Minibinder design against a peptidase C39-like domain

The target was a peptidase C39-like domain-containing protein from Pseudomonadaceae, and the sequence used may represent a single domain of it. The site was a largely hydrophobic surface around a strand whose backbone was available for pairing, bordered by a helix, loops and several polar side chains.

Target sequence: MQALPVSNAAAALDYLGQTVVMELRWAAESTSTWGIYHVLGLVVPMAGVYESGHFLVMDAVNGGDFPDEIFWDTIRTLLPLNPHD

Starting binder, 65 residues: PSEIIELEDDEYLVVYVKFLDEDGEEVEIEVFFAPKGISIDFILRVARRRFGDDIEISYEVARRN

Here is the predicted structure of the unmutated complex.
Amino acid sequence: MQALPVSNAAAALDYLGQTVVMELRWAAESTSTWGIYHVLGLVVPMAGVYESGHFLVMDAVNGGDFPDEIFWDTIRTLLPLNPHD
Amino acid sequence: PSEIIELEDDEYLVVYVKFLDEDGEEVEIEVFFAPKGISIDFILRVARRRFGDDIEISYEVARRN
Repeated sequence: MQALPVSNAAAALDYLGQTVVMELRWAAESTSTWGIYHVLGLVVPMAGVYESGHFLVMDAVNGGDFPDEIFWDTIRTLLPLNPHD
Repeated sequence: PSEIIELEDDEYLVVYVKFLDEDGEEVEIEVFFAPKGISIDFILRVARRRFGDDIEISYEVARRN
């Protein structure tokens, strides 16, 4: 078992505003789903409300007009696309 | 039209959302938003959809470390 790419708000903050590639795996599944997302925001964990934090994202390929939720504990790989620095 | 929040590259928006849980107790969560192109109206729409129309929202600008 490998460490999760994001496990706290400080780590998550580095991705805010970036376009990223994510490998997602839900607990009941044996295979991963890959996608490209624009990270619009993040929600800080709060015991009793959200035990795990999550990103608010727009799917770069199949995006709609409202952000999706991606919980940090579902993210297995997180890679920023080539940012302009 | 809604107000666009202009932020520096090292800044982000911290939004505090207050709502009542099912026991009637006040809960507050923190949501961070990217600096580019985010409007107050968009933030309100997201918060209301997720936590209901009966919420209080406030925000402040923070700087990345």

All structures and outcomes here came from prediction, and none was measured.

In the starting model, the binder's second strand paired with the target at Leu42 and Val44. The binder's helix lay against target Phe66 and Pro67 and reached toward Tyr50, His54 and Glu69. Each round mutated the best design so far, called the reference, which at first was the starting binder.

Round 1 made E28D/F33L in the binder's second strand, where Glu28 had grazed target Met46 and Phe33 had rested on target Leu56. The predicted effect was neutral, and the reference was kept. Asp28 had no steady contact, while the strand pairing slipped by one residue, so that binder Val31 and Leu33 made backbone hydrogen bonds to target Val44 and Leu42. The two alignments may have been similarly favorable.

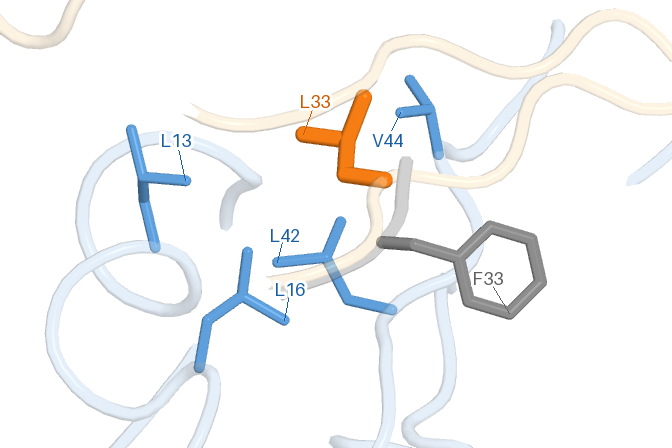
F33L near target Leu13, Leu16, Leu42 and Val44 (blue), with the old binder laid onto the new pose, the old side chain gray and the new one orange. Dashes in these pictures mark polar contacts in a single prediction; some don't hold up in repeat predictions, and the text doesn't count them.

Round 2 tried V31Y/R50H. Binder Val31 had touched target Val43, and Arg50, in the helix, had hydrogen-bonded to target Tyr50 and His54 and formed a salt bridge with Glu69. The variant was expected to be a weaker binder and was dropped. It could not be placed reliably on the target. Crowding by the tyrosine ring was one possible cause, but the mutations were not tested separately.

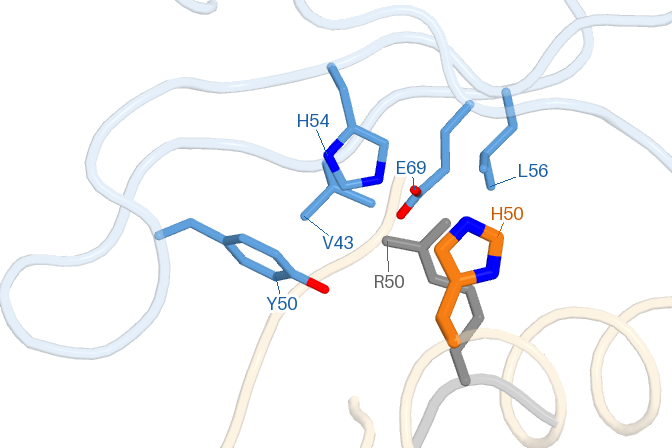
R50H with target Tyr50, His54 and Glu69.

Round 3 made the single mutation F32I. Binder Phe32 had lain against target Leu42 and Val44, with a backbone hydrogen bond to Leu42. The predicted effect was positive, and this design became the reference. The binder shifted, bringing Ile32 against target Leu56 and pairing binder Val31 and Phe33 with target Val44 and Leu42. A similar realignment had brought no gain in round 1, so the benefit probably involved isoleucine itself, a branched hydrophobic residue well suited to strands.

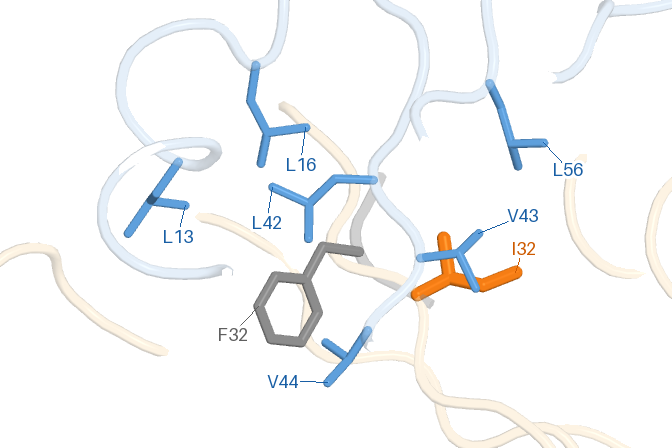
F32I with target Leu42, Val43, Val44 and Leu56.

In round 4, I32Q/R49K replaced the isoleucine on target Leu56 and a helix arginine that had leaned on target Phe66. A much weaker binder was predicted, and neither mutation was kept. No dependable pose emerged. Burying a polar amide among hydrophobic side chains was a plausible cost, although the lysine may have contributed.

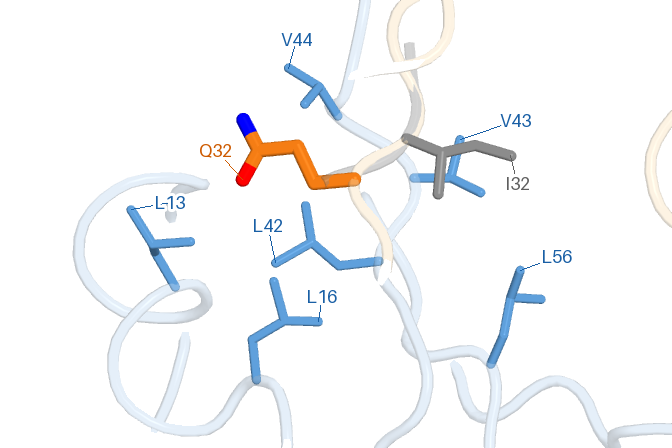
I32Q among target Leu42, Val43, Val44 and Leu56.

Round 5 combined I38R/R50H. Binder Ile38, in a loop, had brushed target Leu40, and Arg50 had bonded to target His54 and Glu69. Predicted binding was about the same, so the reference stood. Arg38 lay against Leu40, and His50 hydrogen-bonded to both of the arginine's partners, perhaps making up for the salt bridge. The binder also moved, with its Glu30 replacing Val31 as the backbone partner of target Val44.

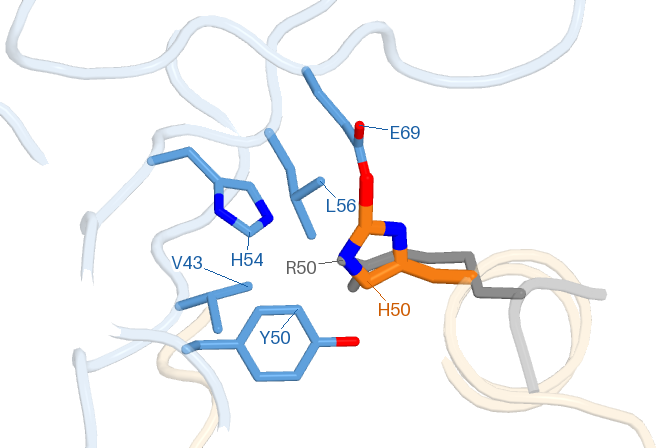
R50H beside target Tyr50, His54, Leu56 and Glu69.

Round 6 introduced I29V/V31I on the strand. Binder Ile29 had lightly touched target Met46, and Val31 had met target Val44 through packing and a backbone hydrogen bond. The predicted effect was negligible, and the reference was unchanged. Both new residues kept the old contacts, suggesting room for small changes in aliphatic size.

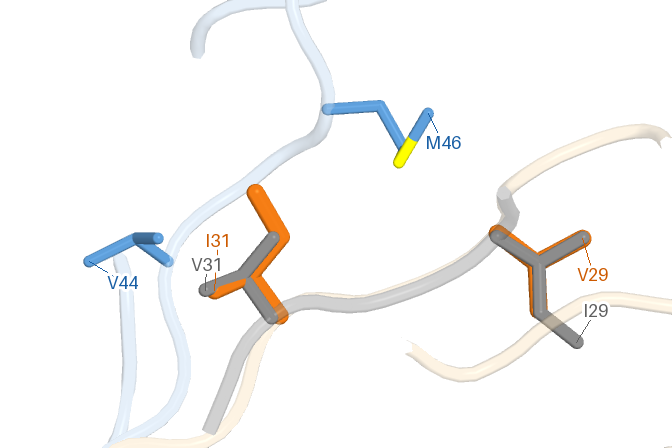
I29V/V31I with target Val44 and Met46.

Round 7 tested E28L/P35K. Binder Glu28 had only skimmed target Met46, while Pro35, in the loop after the strand, had sat against target Leu16, Gly17 and Leu40. This variant was expected to be a stronger binder and was adopted as the reference. Leu28 still made little contact, but Lys35 kept the proline's contacts and added a backbone hydrogen bond to Leu40. Proline lacks an amide hydrogen, so its removal may have extended the strand pairing, though the leucine could also have helped.

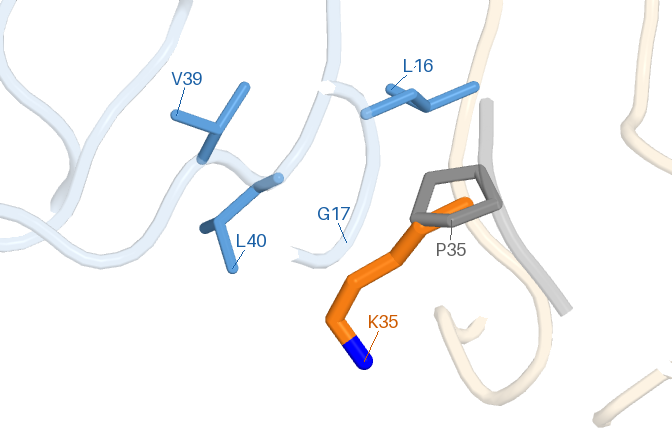
P35K with target Leu16, Gly17, Val39 and Leu40.

Round 8 made V31W/F51I. Binder Val31 had paired with target Val44, and Phe51, in the helix, had grazed target Tyr50. The predicted effect was strongly negative, and the variant was discarded. Trp31 lay on target Val43 and Leu56, binder Ile32 lost Leu56, and binder Phe33 lost its backbone bond to target Leu42. Ile51 found no steady partner. The bulky indole probably pushed the strand out of alignment, and losing the ring at 51 may have added to the cost.

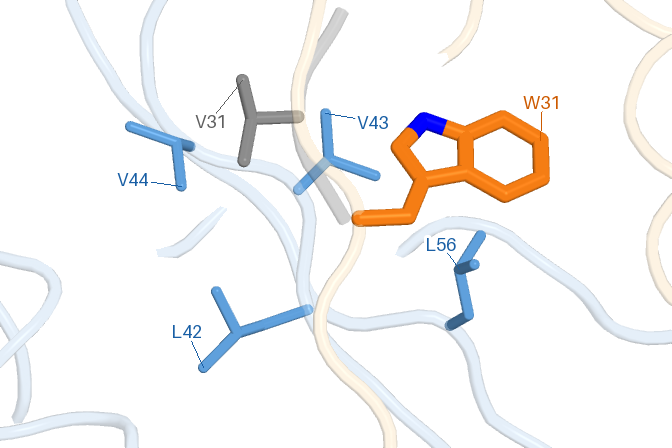
V31W with target Leu42, Val43, Val44 and Leu56.

Round 9 made K35A alone, replacing the lysine that had touched target Leu16, Gly17 and Leu40. Little change in binding was predicted, and the reference retained Lys35. Alanine gave up Gly17 but kept the other contacts, including the backbone bond to Leu40. This suggested that the backbone mattered more here than lysine's charge or length.

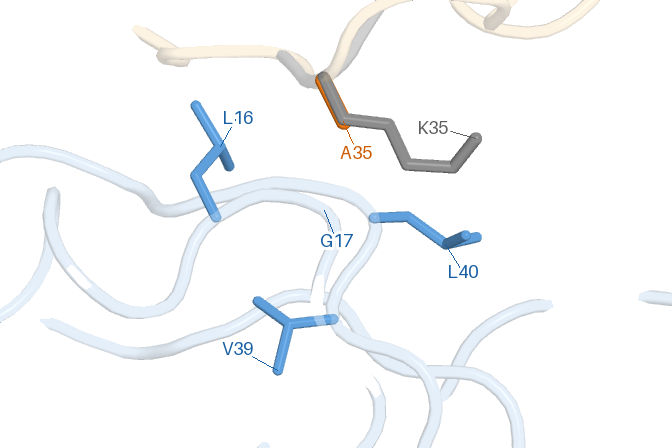
K35A beside target Leu16, Gly17, Val39 and Leu40.

In round 10, I29P/I32M changed two strand residues, the first at the fringe of target Met46 and the second on target Leu56. The result was expected to be a weaker binder and was set aside. Pro29 remained near Met46, Met32 only brushed target Leu42, and binder Glu30 lost contact with target Val43. Proline may have distorted the strand, or flexible methionine may have fitted less snugly than isoleucine.

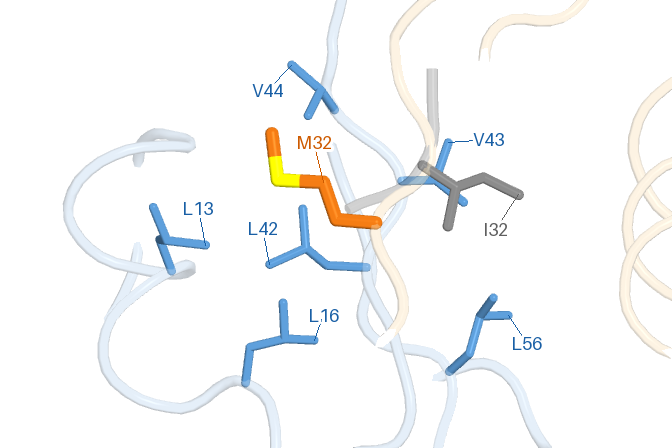
I32M with target Leu42, Val43, Val44 and Leu56.

Round 11 placed R45E/R50Y in the helix. Binder Arg45 had made no lasting target contact, whereas Arg50 had bonded to target His54 and Glu69. The predicted effect was large and negative, leaving the reference in place. The binder's position was too uncertain to assign contacts. Removing two positive charges and adding a negative one may have been unfavorable near the acidic Glu69.

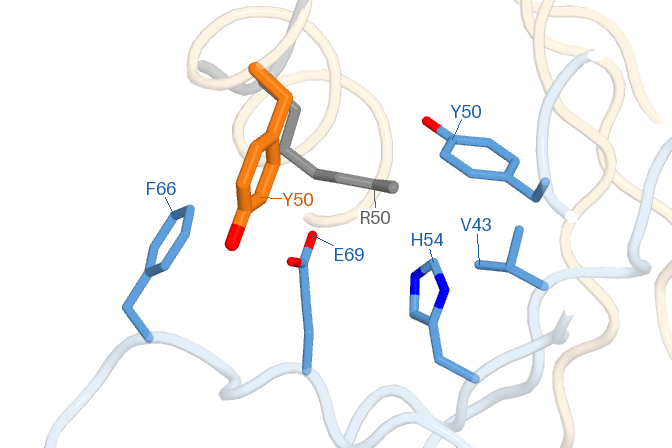
R50Y, with the variant laid onto the earlier design's pose, near target Tyr50, His54, Phe66 and Glu69.

Round 12 tried F33V/R49Y. Binder Phe33 had covered target Leu42 and Val44, and Arg49 had rested on target Phe66. Weaker binding was predicted, so the pair was not carried forward. Val33 stayed paired with Leu42 but no longer reached Val44, Tyr49 hardly met Phe66, and binder Lys35 lost its hold on target Gly17 and Leu40. These losses apparently outweighed a new salt bridge from binder Arg64 to target Asp14.

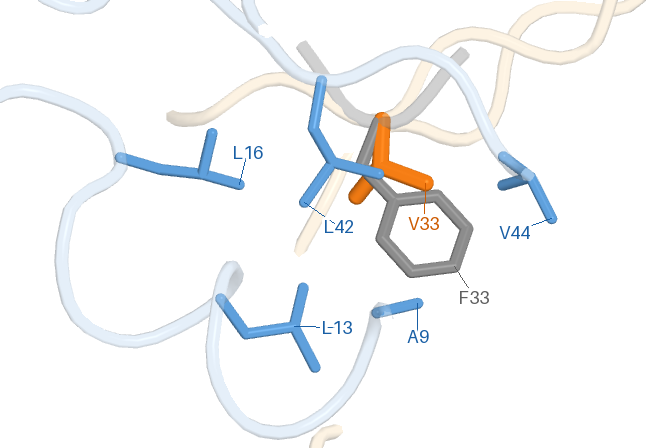
F33V with target Leu13, Leu16, Leu42 and Val44.

Round 13 made R50K/F51Y. Binder Arg50 had engaged target His54 and Glu69, and Phe51 had just reached target Tyr50. The predicted effect was positive, and both mutations entered the reference. Lys50 kept the salt bridge to Glu69, and both new residues hydrogen-bonded to target Tyr50. Retaining a positive charge while adding a hydroxyl likely suited this polar patch.

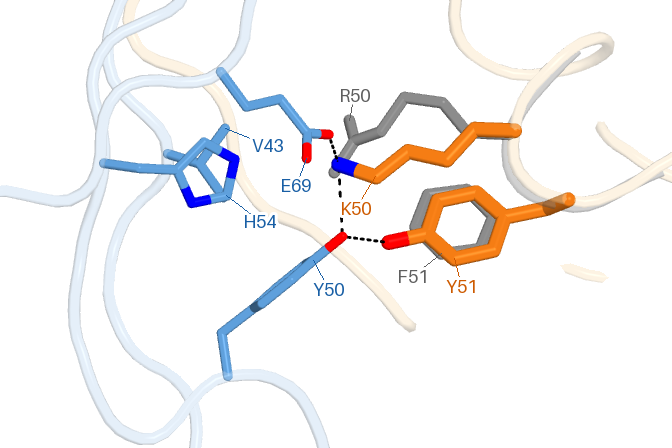
R50K/F51Y with target Val43, Tyr50, His54 and Glu69.

Round 14 tested I38V/F42M. Binder Ile38 had grazed target Leu40, while Phe42, in the helix, had touched both Leu40 and Pro67. The variant was expected to bind about as well, and the reference stayed. Val38 settled against Leu40 and Met42 kept only Pro67, so hydrophobic contact seemed to have been redistributed without net gain.

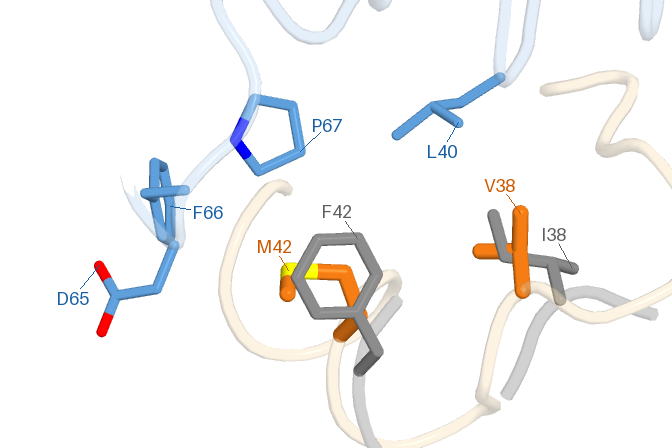
I38V/F42M with target Leu40, Asp65, Phe66 and Pro67.

Round 15 combined I5P/E30A. Binder Ile5, in a loop, had had no steady target contact, and Glu30 had lain against target Val43. A stronger binder was predicted, and it became the reference. Pro5 made no steady contact either, and Ala30 only brushed target Met46. Elsewhere, binder Tyr51 gained a hydrogen bond to target Glu51 and binder Ile38 closed onto target Leu40, while Ile32 eased away from target Leu56. Removing a carboxylate from a hydrophobic surface near Glu51 may have helped, but the contacts could not account for any effect of the proline.

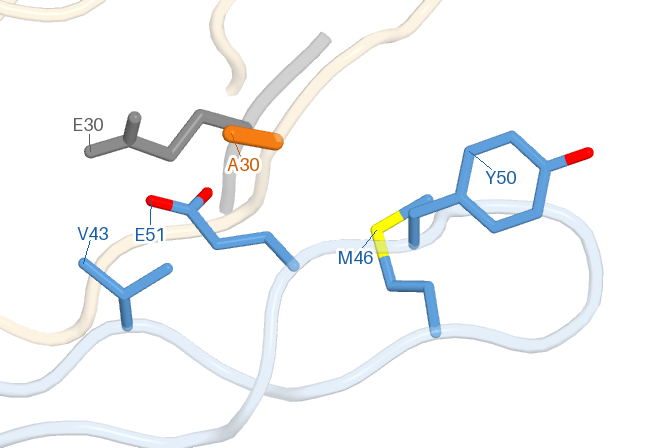
E30A with target Val43, Met46, Tyr50 and Glu51.

Round 16 made I32V/V46M. Binder Ile32 had been in light contact with target Leu42, Val43 and Leu56, and Val46, in the helix, had sat on target Phe66 and Pro67. The predicted effect was strongly negative, and the reference was retained. Val32 touched Val43, and the new methionine reached Leu56 as well as Phe66 and Pro67. However, binder Tyr51 lost target Glu51, and binder Val31 lost target Met46. The longer side chain may have wedged the helix out of place, though trimming residue 32 could also have mattered.

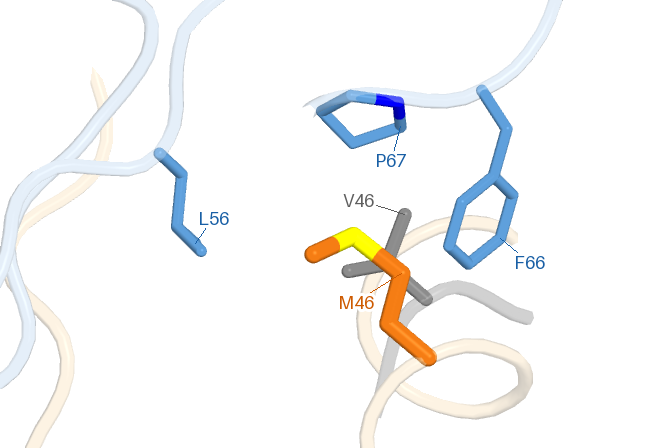
V46M with target Leu56, Phe66 and Pro67.

The best design was the one from round 15, carrying I5P/E28L/E30A/F32I/P35K/R50K/F51Y. It was expected to be a much stronger binder than the starting design, and its interface was modelled with confidence.

Final sequence: PSEIPELEDDEYLVVYVKFLDEDGEEVLIAVIFAKKGISIDFILRVARRKYGDDIEISYEVARRN

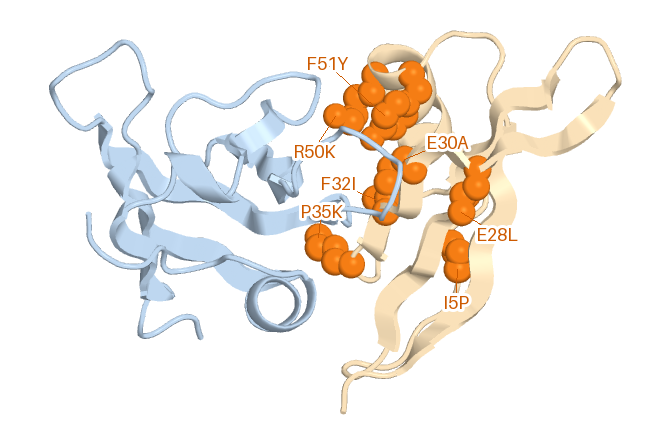
The final complex, with the target pale blue, the binder pale orange and the side chains that differ from the start shown as orange spheres.

The predictions favored a binder strand paired through the backbone at positions 31, 33 and 35 with target Val44, Leu42 and Leu40. They suited valine or isoleucine at 31, isoleucine at 32, and a hydrophobic residue at 33 large enough to span Leu42 and Val44, such as phenylalanine. Lysine and alanine served equally at 35, both offering a backbone amide hydrogen. Nonpolar residues in place of the glutamates at 28 and 30 accompanied predicted gains. Alongside the strand, binder Ile38 met target Leu40, while Tyr12 and Arg64, never varied, contacted target Leu16.

On the helix, the predictions favored a hydrophobic residue at 42, valine at 46 and arginine at 49 over target Phe66 and Pro67. They also favored lysine at 50 with tyrosine at 51. In the final model, the lysine formed salt bridges with target Glu51 and Glu69 and a hydrogen bond with His54, and the tyrosine hydrogen-bonded to Glu51. The changes to avoid, each seen only alongside a second mutation, were proline at 29, large aromatics at 31, glutamine, methionine or valine at 32, valine at 33, methionine at 46, isoleucine at 51, and replacing the helix arginines with glutamate or tyrosine.